Q: The target is a thioesterase from Anaerolineales, or possibly one domain of it: MVVNTVLPKILESTAVIRFQDCDPFGHLNNARYVDYFMNARTDQLQAHYDFNIFAVGQEIDSNWVVSKTEIAFLLPAMLMESVRIQTQLIWTTQRKLVVEGIMLDATGRQIKSVAWVEFTFVNLANGRPASHTEELMELFHAVQVSNIYENSTFDERIAQLRQVQRQKRREQAAEAKAYA

The starting binder is: TETYYYQISPRFTVEIEKPKNDDDDDDDYYYIARFEYDYDGDDDDYDDDDDGDGSILGRQALYIYFIKYFLSLLR

Backbone model:
Amino acid sequence: MVVNTVLPKILESTAVIRFQDCDPFGHLNNARYVDYFMNARTDQLQAHYDFNIFAVGQEIDSNWVVSKTEIAFLLPAMLMESVRIQTQLIWTTQRKLVVEGIMLDATGRQIKSVAWVEFTFVNLANGRPASHTEELMELFHAVQVSNIYENSTFDERIAQLRQVQRQKRREQAAEAKAYA
Amino acid sequence: TETYYYQISPRFTVEIEKPKNDDDDDDDYYYIARFEYDYDGDDDDYDDDDDGDGSILGRQALYIYFIKYFLSLLR
């Protein structure tokens, strides 16, 4: 059923930064950013792909564990701020996935954080790497965004994203001035 | 740019990097953190007498704990 429709590749949701996740200065604790990214991705997968990662684990006794995390902290997220969280699958192998997450302010002009999270598919009974099923690989190939993971290091990606955001801010400022 | 490497255990590495932030006249830095756990290593000995702490779920829990610990130390 999923392969019969065109699926969006870049997924987005919003989140509100909660009191219990902040330090005494009202900034999202650095340790909590990963939780916001993962919760957002899980919700987005269900909403856009009808994909429940917990159901997969029960059906085939396998699931994904995090094997590598790269994360950049560019601007603080604030208590009660509504942030936008964009995610996309940027790399797939028979046994691994890499997902890019970008946390933005509500206007989209400020990147707060970027993450690359690598997952390894494992058999839960024996703890060894497992291969994705044919059905899973069909989904991943349908939604993977190419030419990000292959063409840049994480550091280079951060620089690219910041440059794109600077250009976007310049264009929005010019448009707003034209209407004033 | 300052880079700090930590070998937490034979399978778990951490790298902290402080690239210079050059968006304006400020010379401030920002952080990149990298965490890697090798699930593919040759530790078959743990699998032979699995009592829980060496289980895949136990290893994942420790990985998450140490990621959060290290990230909480960044300013």
């Amino acid at each position: 059923m999923v392969v019969n429709t065109v699926l969006p590749k870049i997924l987005e949701s919003t989140a509100v930064i909660r009191f219990q996740d902040c330090d005494p200065f009202g900034h999202l604790n650095n340790a909590r950013y990963v939780d916001y990214f993962m919760n957002a991705r899980t919700d987005q997968l269900q909403a856009h792909y009808d994909f429940n990662i917990f159901a997969v684990g029960q059906e085939i006794d396998s699931n994904w564990v995090v094997s590598k995390t790269e994360i950049a902290f560019l601007l603080p997220a604030m208590l009660m701020e509504s942030v936008r969280i964009q995610t996309q699958l940027i790399w797939t192998t028979q046994r691994k996935l890499v997902v890019e997450g970008i946390m933005l302010d509500a206007t989209g002009r400020q990147i707060k954080s970027v993450a690359w999270v690598e997952f390894t598919f494992v058999n839960l009974a024996n703890g060894r790497p497992a291969s994705h099923t044919e059905e899973l690989m069909e989904l991943f190939h349908a939604v993977q965004v190419s030419n990000i993971y292959e063409n840049s290091t994480f550091d280079e990606r951060i620089a690219q994203l910041r440059q794109v955001q600077r250009q976007k801010r310049r264009e929005q400022a010019a448009e707003a001035k034209a209407y004033a | 740019t300052e880079t700090y490497y930590y070998q937490i255990s034979p399978r778990f590495t951490v790298e902290i990097e402080k690239p210079k932030n050059d968006d304006d006249d400020d010379d401030d830095y920002y952080y990149i953190a990298r965490f890697e756990y090798d699930y593919d290593g040759d530790d078959d000995d743990y699998d032979d007498d699995d009592d829980g702490d060496g289980s895949i779920l136990g290893r994942q829990a420790l990985y998450i704990y140490f990621i959060k610990y290290f990230l909480s130390l960044l300013r």

A: All structures and outcomes here come from computational prediction, with no assay behind them.

Q: What does Y39W/I56V/I67M do to the binder?

A: Predicted affinity is much higher, and this becomes the running best. Loop residue Trp39 covers target Val65 and Ser67, as tyrosine did. In the helix, Val56 trades target Gly127 for Val122 and Leu124, while Met67 lies against Val34 and Thr69, where isoleucine only grazed Thr69. Better hydrophobic packing probably helps, though no single substitution can be credited.

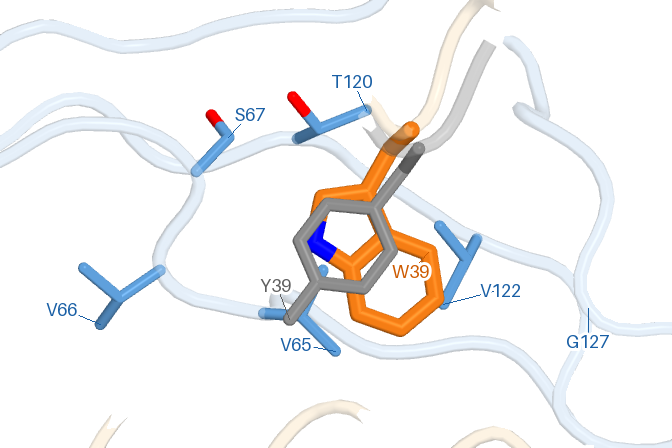
Y39W near target Val65, Ser67 and Val122, with the old side chain gray, the new one orange and target residues blue. These views use one predicted model apiece and draw its polar contacts as dashes; some don't hold up in repeat predictions, and the text doesn't count them.

Q: What about D28S/R34I/L74V?

A: This is far less likely to bind, by the model, which cannot place it reliably. Binder Asp28 had paired with target Arg162, Arg34 with Glu70 and Asp155, and Leu74 had touched Asn30 and Phe73. Serine and isoleucine cannot form those salt bridges, a plausible cost.

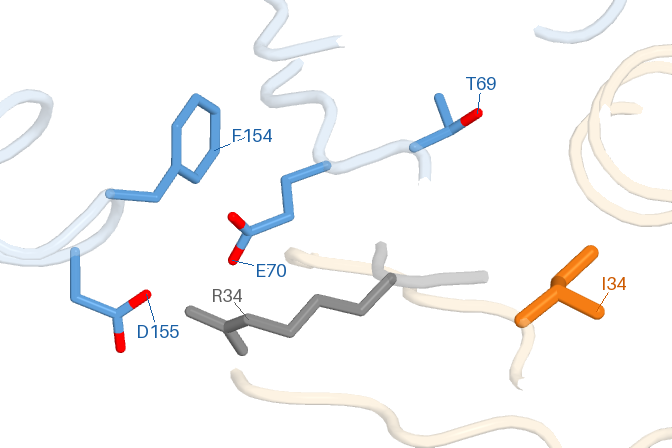
R34I laid onto the earlier pose, near target Glu70 and Asp155.

Q: And N21S/W39Y/V56I?

A: It is expected to reduce affinity. Binder position 21 has no lasting contact either way, Tyr39 still meets target Val65 and Ser67, and Ile56 exchanges Leu124 for Gly127. Since Met67 stays, this hints that Trp39, Val56 or both contributed earlier.

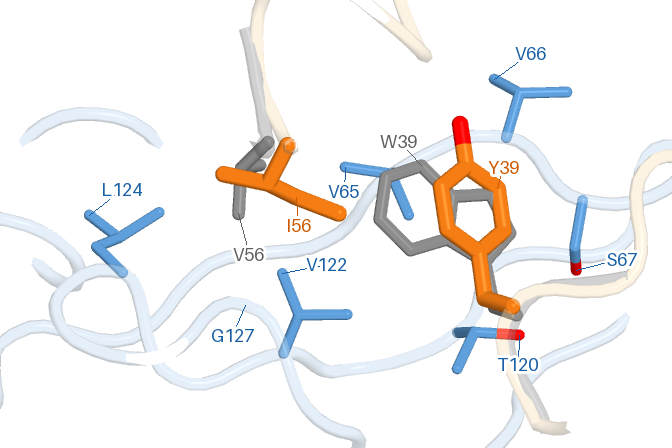
W39Y and V56I near target Val65, Ser67, Val122 and Leu124.

Q: How does Y31W/D43P/L57E fare?

A: It is predicted to be helpful and is carried forward. Binder strand residue 31 keeps its backbone hydrogen bond to target Phe73, and Glu57, like leucine, makes no stable contact. Loop residue Pro43 newly rests against target Arg128, perhaps offsetting a lost salt bridge between binder Arg75 and target Asp23.

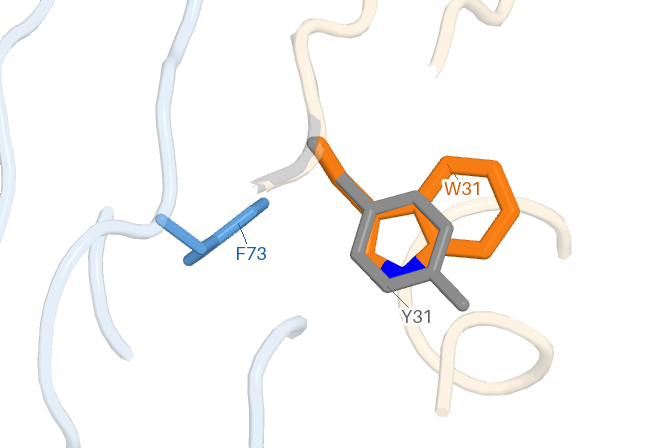
Y31W beside target Phe73.

Q: What follows from Y30D/Q60L/Y63L?

A: Predicted affinity is lower. Binder Asp30 gains a backbone bond to target Phe73 but gives up tyrosine's contacts with Leu74, Ile158 and Arg162. The helix leucines still touch the target strand, but lose the hydrogen bonds of Gln60 to Val66 and Tyr63 to Thr69. That strand's edge seems to suit polar partners.

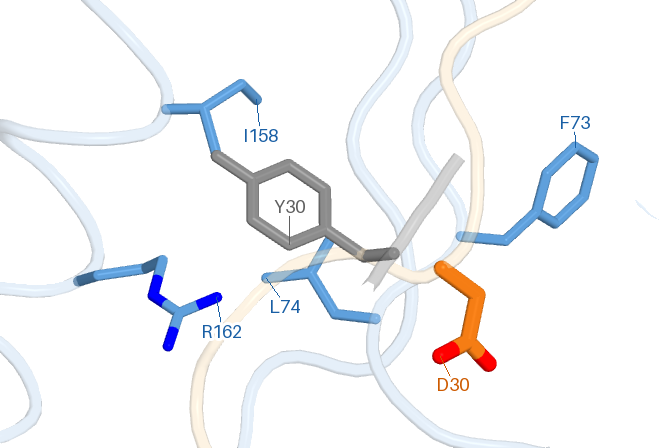
Y30D near target Phe73, Leu74, Ile158 and Arg162.

Q: What happens with I32L/L71Y/S72A?

A: This is expected to be a much weaker binder. Yet strand residue Leu32 adds target Ile158, helix residue Tyr71 adds target Val34 and Ile71, and Ala72 loses only a glancing touch with Ala31. Elsewhere, binder Phe35 loses its packing against Thr69, and Trp39 leaves Val122, so the added bulk may disturb the fit.

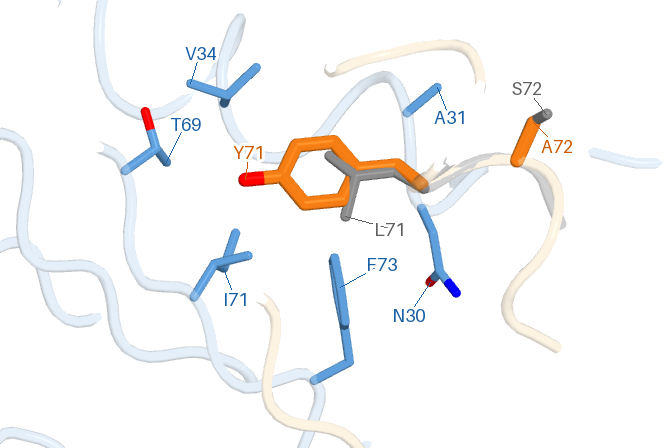
L71Y and S72A near target Asn30, Ala31, Val34 and Phe73.

Q: How about A33I/P43E?

A: The pair is predicted to be harmful. Binder Ile33 preserves the backbone bond to target Ile71, but Glu43 only brushes Arg128, despite their opposite charges. Binder Ile32 and Leu74 also lose target Ala72 and Phe73, respectively, possibly through crowding at position 33.

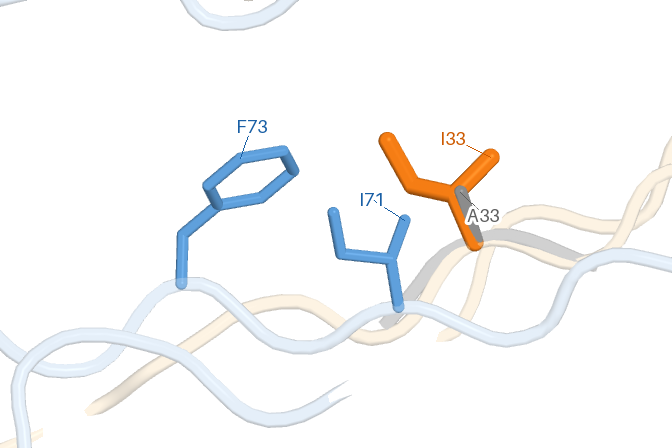
A33I beside target Ile71 and Phe73.

Q: And R34E/E36Q/L74T?

A: Binding becomes far less likely, by the model, and no dependable placement emerges. Binder Glu34 would put negative charge where arginine paired with target Glu70 and Asp155. Gln36 removes a charge beside target Lys68, and Thr74 offers Phe73 less hydrophobic surface. Repulsion is a likely contributor, but is not isolated.

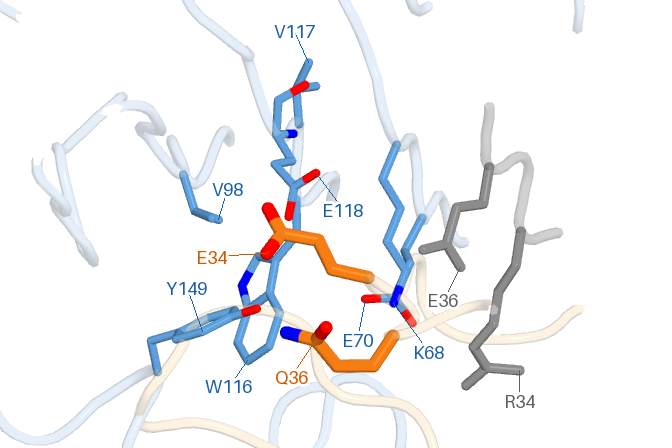
R34E and E36Q laid onto the earlier pose, near target Lys68 and Glu70.

Q: What does F35Y/Y37F do?

A: It is expected to reduce affinity sharply. Both binder strand residues keep their backbone bonds, to target Thr69 and Ser67, but Tyr35 loses phenylalanine's packing against Thr69. Binder Trp39 and Val56 also leave target Val122. The added hydroxyl may fit poorly, though the one removed at 37 could matter too.

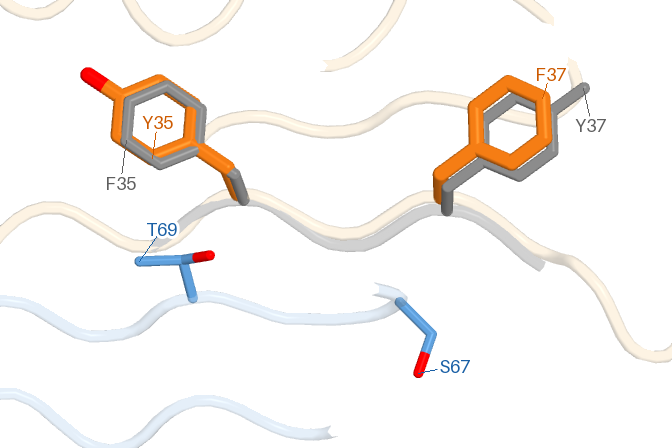
F35Y and Y37F beside target Ser67 and Thr69.

Q: What about D23P/I64N?

A: This is expected to enhance affinity and becomes the running best. Neither binder position, 23 in a loop or 64 in the helix, holds a target contact before or after, and binder Tyr30 loses target Arg162. The contacts do not explain the gain.

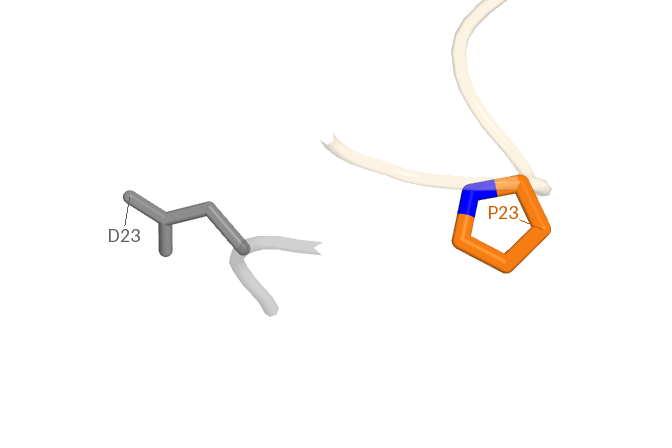
D23P, with the old binder laid onto the new pose and no target residue close enough to draw.

Q: How does T1N/D49E compare?

A: Predicted affinity is about the same, so the running best stands. Both binder loop positions remain without lasting target contacts. Binder Tyr30 regains target Arg162, to no evident benefit.

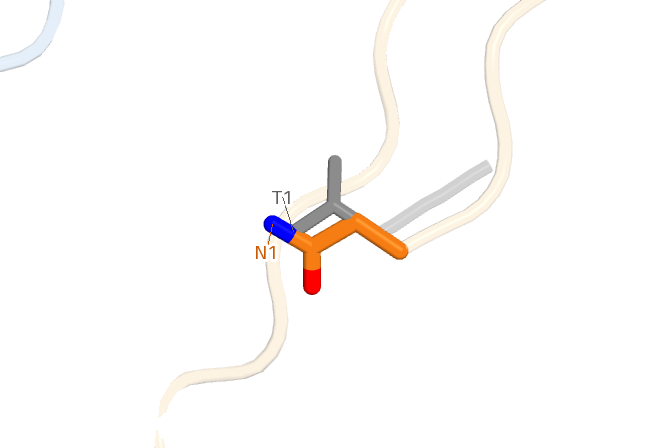
T1N, with no target residue close enough to draw.

Q: And P19V/D40E?

A: The step is predicted to be harmless, but brings no gain and is not kept. Binder position 19 has no regular target partner either way. Loop residue Glu40 retains aspartate's salt bridge to target Lys96 and reaches Pro129, while binder Trp39 loses Thr120. Either acid appears to serve.

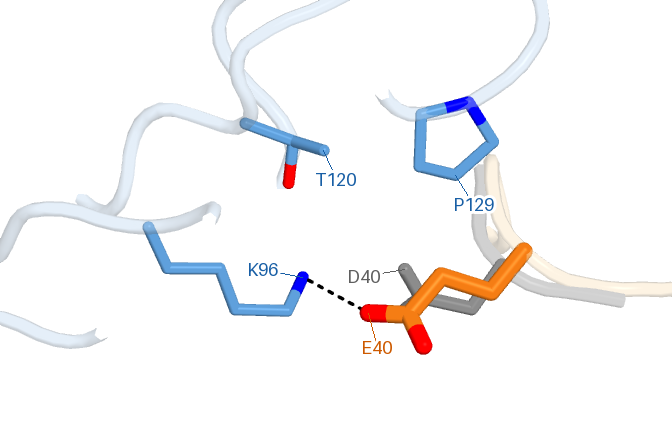
D40E near target Lys96, Thr120 and Pro129.

Q: What comes of A33M/W39F/Y63I?

A: A much weaker binder is expected. Met33 keeps its backbone bond to target Ile71, but the smaller Phe39 misses Val122, which Trp39 reaches in the running best. Ile63 loses tyrosine's hydrogen bonds to Thr69 and scarcely meets Val66. Binder Met67 and Lys68 also lose target Val34 and Ala31, suggesting a loosened helix.

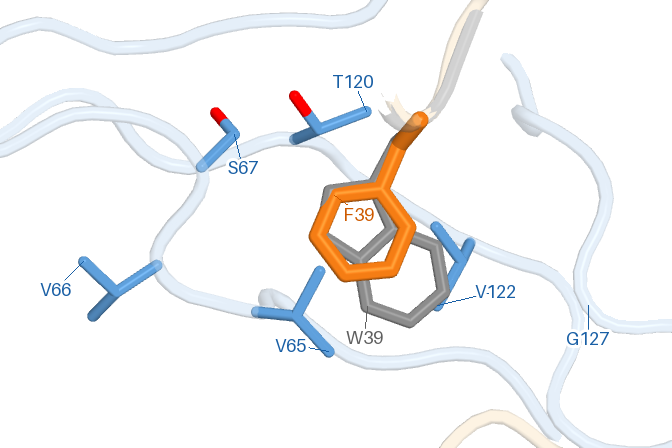
W39F near target Val65, Ser67, Thr120 and Val122.

Q: What about E17D/E36D/Q60M?

A: Predicted affinity hardly moves, and the running best stays. Binder Asp17 remains near the like-charged target Asp155, and Met60 touches Val65 as glutamine did. The shorter Asp36 still contacts target Lys68 but loses the salt bridge; a new one between binder Asp42 and target Arg128 may compensate.

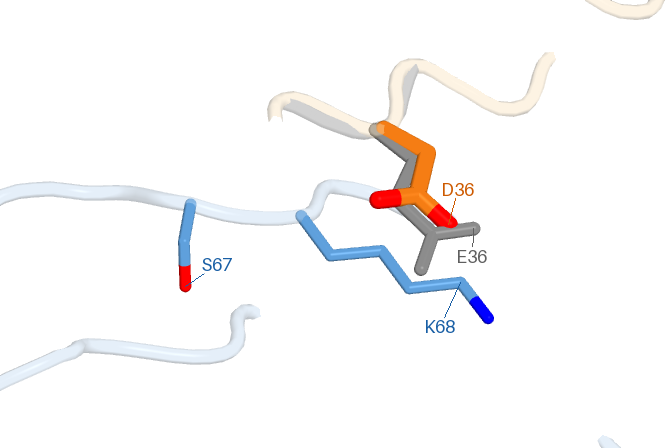
E36D beside target Ser67 and Lys68.

Q: How does F35W/E36F/V56S fare?

A: It is predicted to be very harmful. Binder Trp35 adds target Val34 and Ile71, but Phe36 cannot form a salt bridge with Lys68, and Ser56 leaves Leu124. The binder shifts, with Trp39 losing target Thr120 and Val122, and Pro43 losing Arg128. The larger ring may push it out of place.

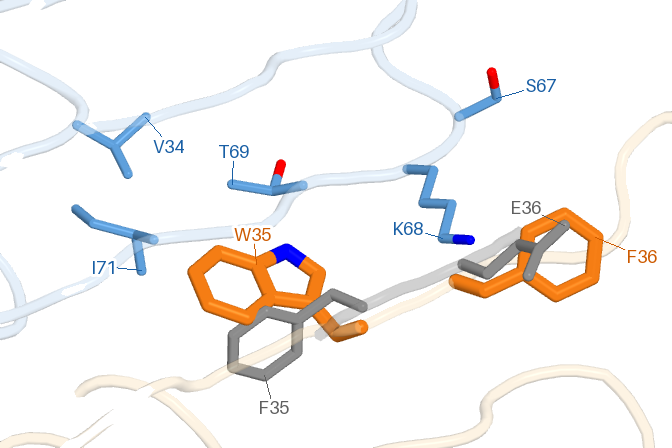
F35W and E36F near target Val34, Lys68, Thr69 and Ile71.

Q: And A33T/E36P?

A: Predicted affinity is far lower, and the binder's position is uncertain. Ala33 had bonded to target Ile71's backbone, and Glu36 had paired with Lys68. Proline lacks both the charge and a backbone NH, so it may disrupt the strand; threonine's extra bulk could also hurt.

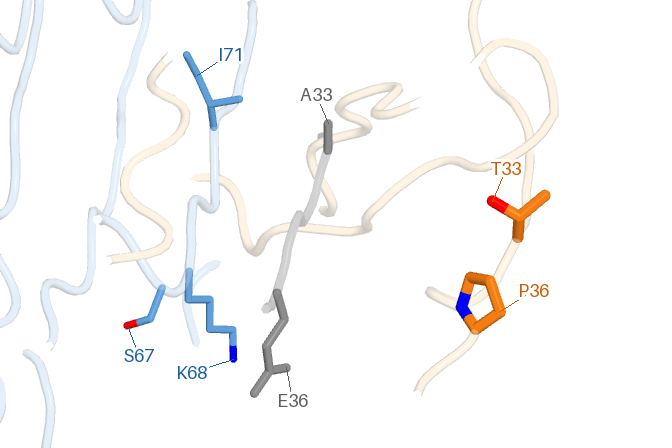
A33T and E36P laid onto the earlier pose, near target Lys68 and Ile71.

Q: Which design is best overall?

A: The one combining Y39W/I56V/I67M, Y31W/D43P/L57E and D23P/I64N. Its interface is confidently predicted, and its expected affinity is far above the start's.

Its sequence is: TETYYYQISPRFTVEIEKPKNDPDDDDDYYWIARFEYDWDGDPDDYDDDDDGDGSVEGRQALYNYFMKYFLSLLR

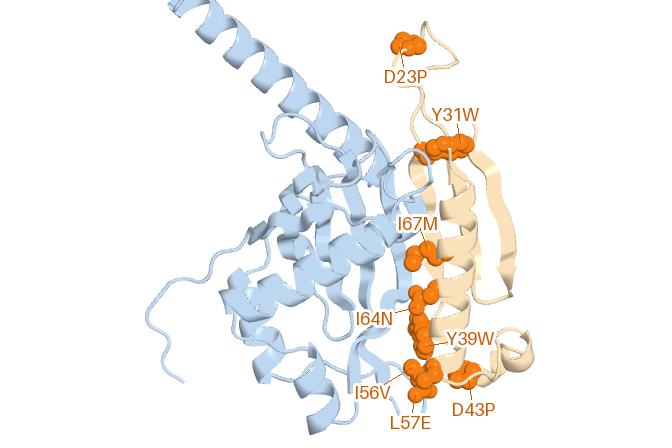
The final complex, with the target pale blue, the binder pale orange and side chains that differ from the start as orange spheres.

Q: What does this target want from a binder?

A: The predictions favor a strand whose residues 31, 33, 35 and 37 bond to the backbone of target Phe73, Ile71, Thr69 and Ser67. Along it, they favor small Ala33, aromatic Phe35, positive Arg34 facing target Glu70 and Asp155, and an acid at 36 beside Lys68.

In the binder's loops, they favor large Trp39 over target Val65 and Val122, an acid at 40 for Lys96, Pro43 against Arg128, and Tyr30 and Leu74 for packing near Phe73. In the helix, they favor hydrophobic Val56, Met67 and Leu71, with Tyr63 hydrogen bonding to target Thr69.

They argue against more bulk at binder positions 33, 35 and 71, smaller rings at 39, aliphatic residues at 63, loss of the charge at 34, and proline within the strand. Every step combines substitutions, so these preferences remain inferences.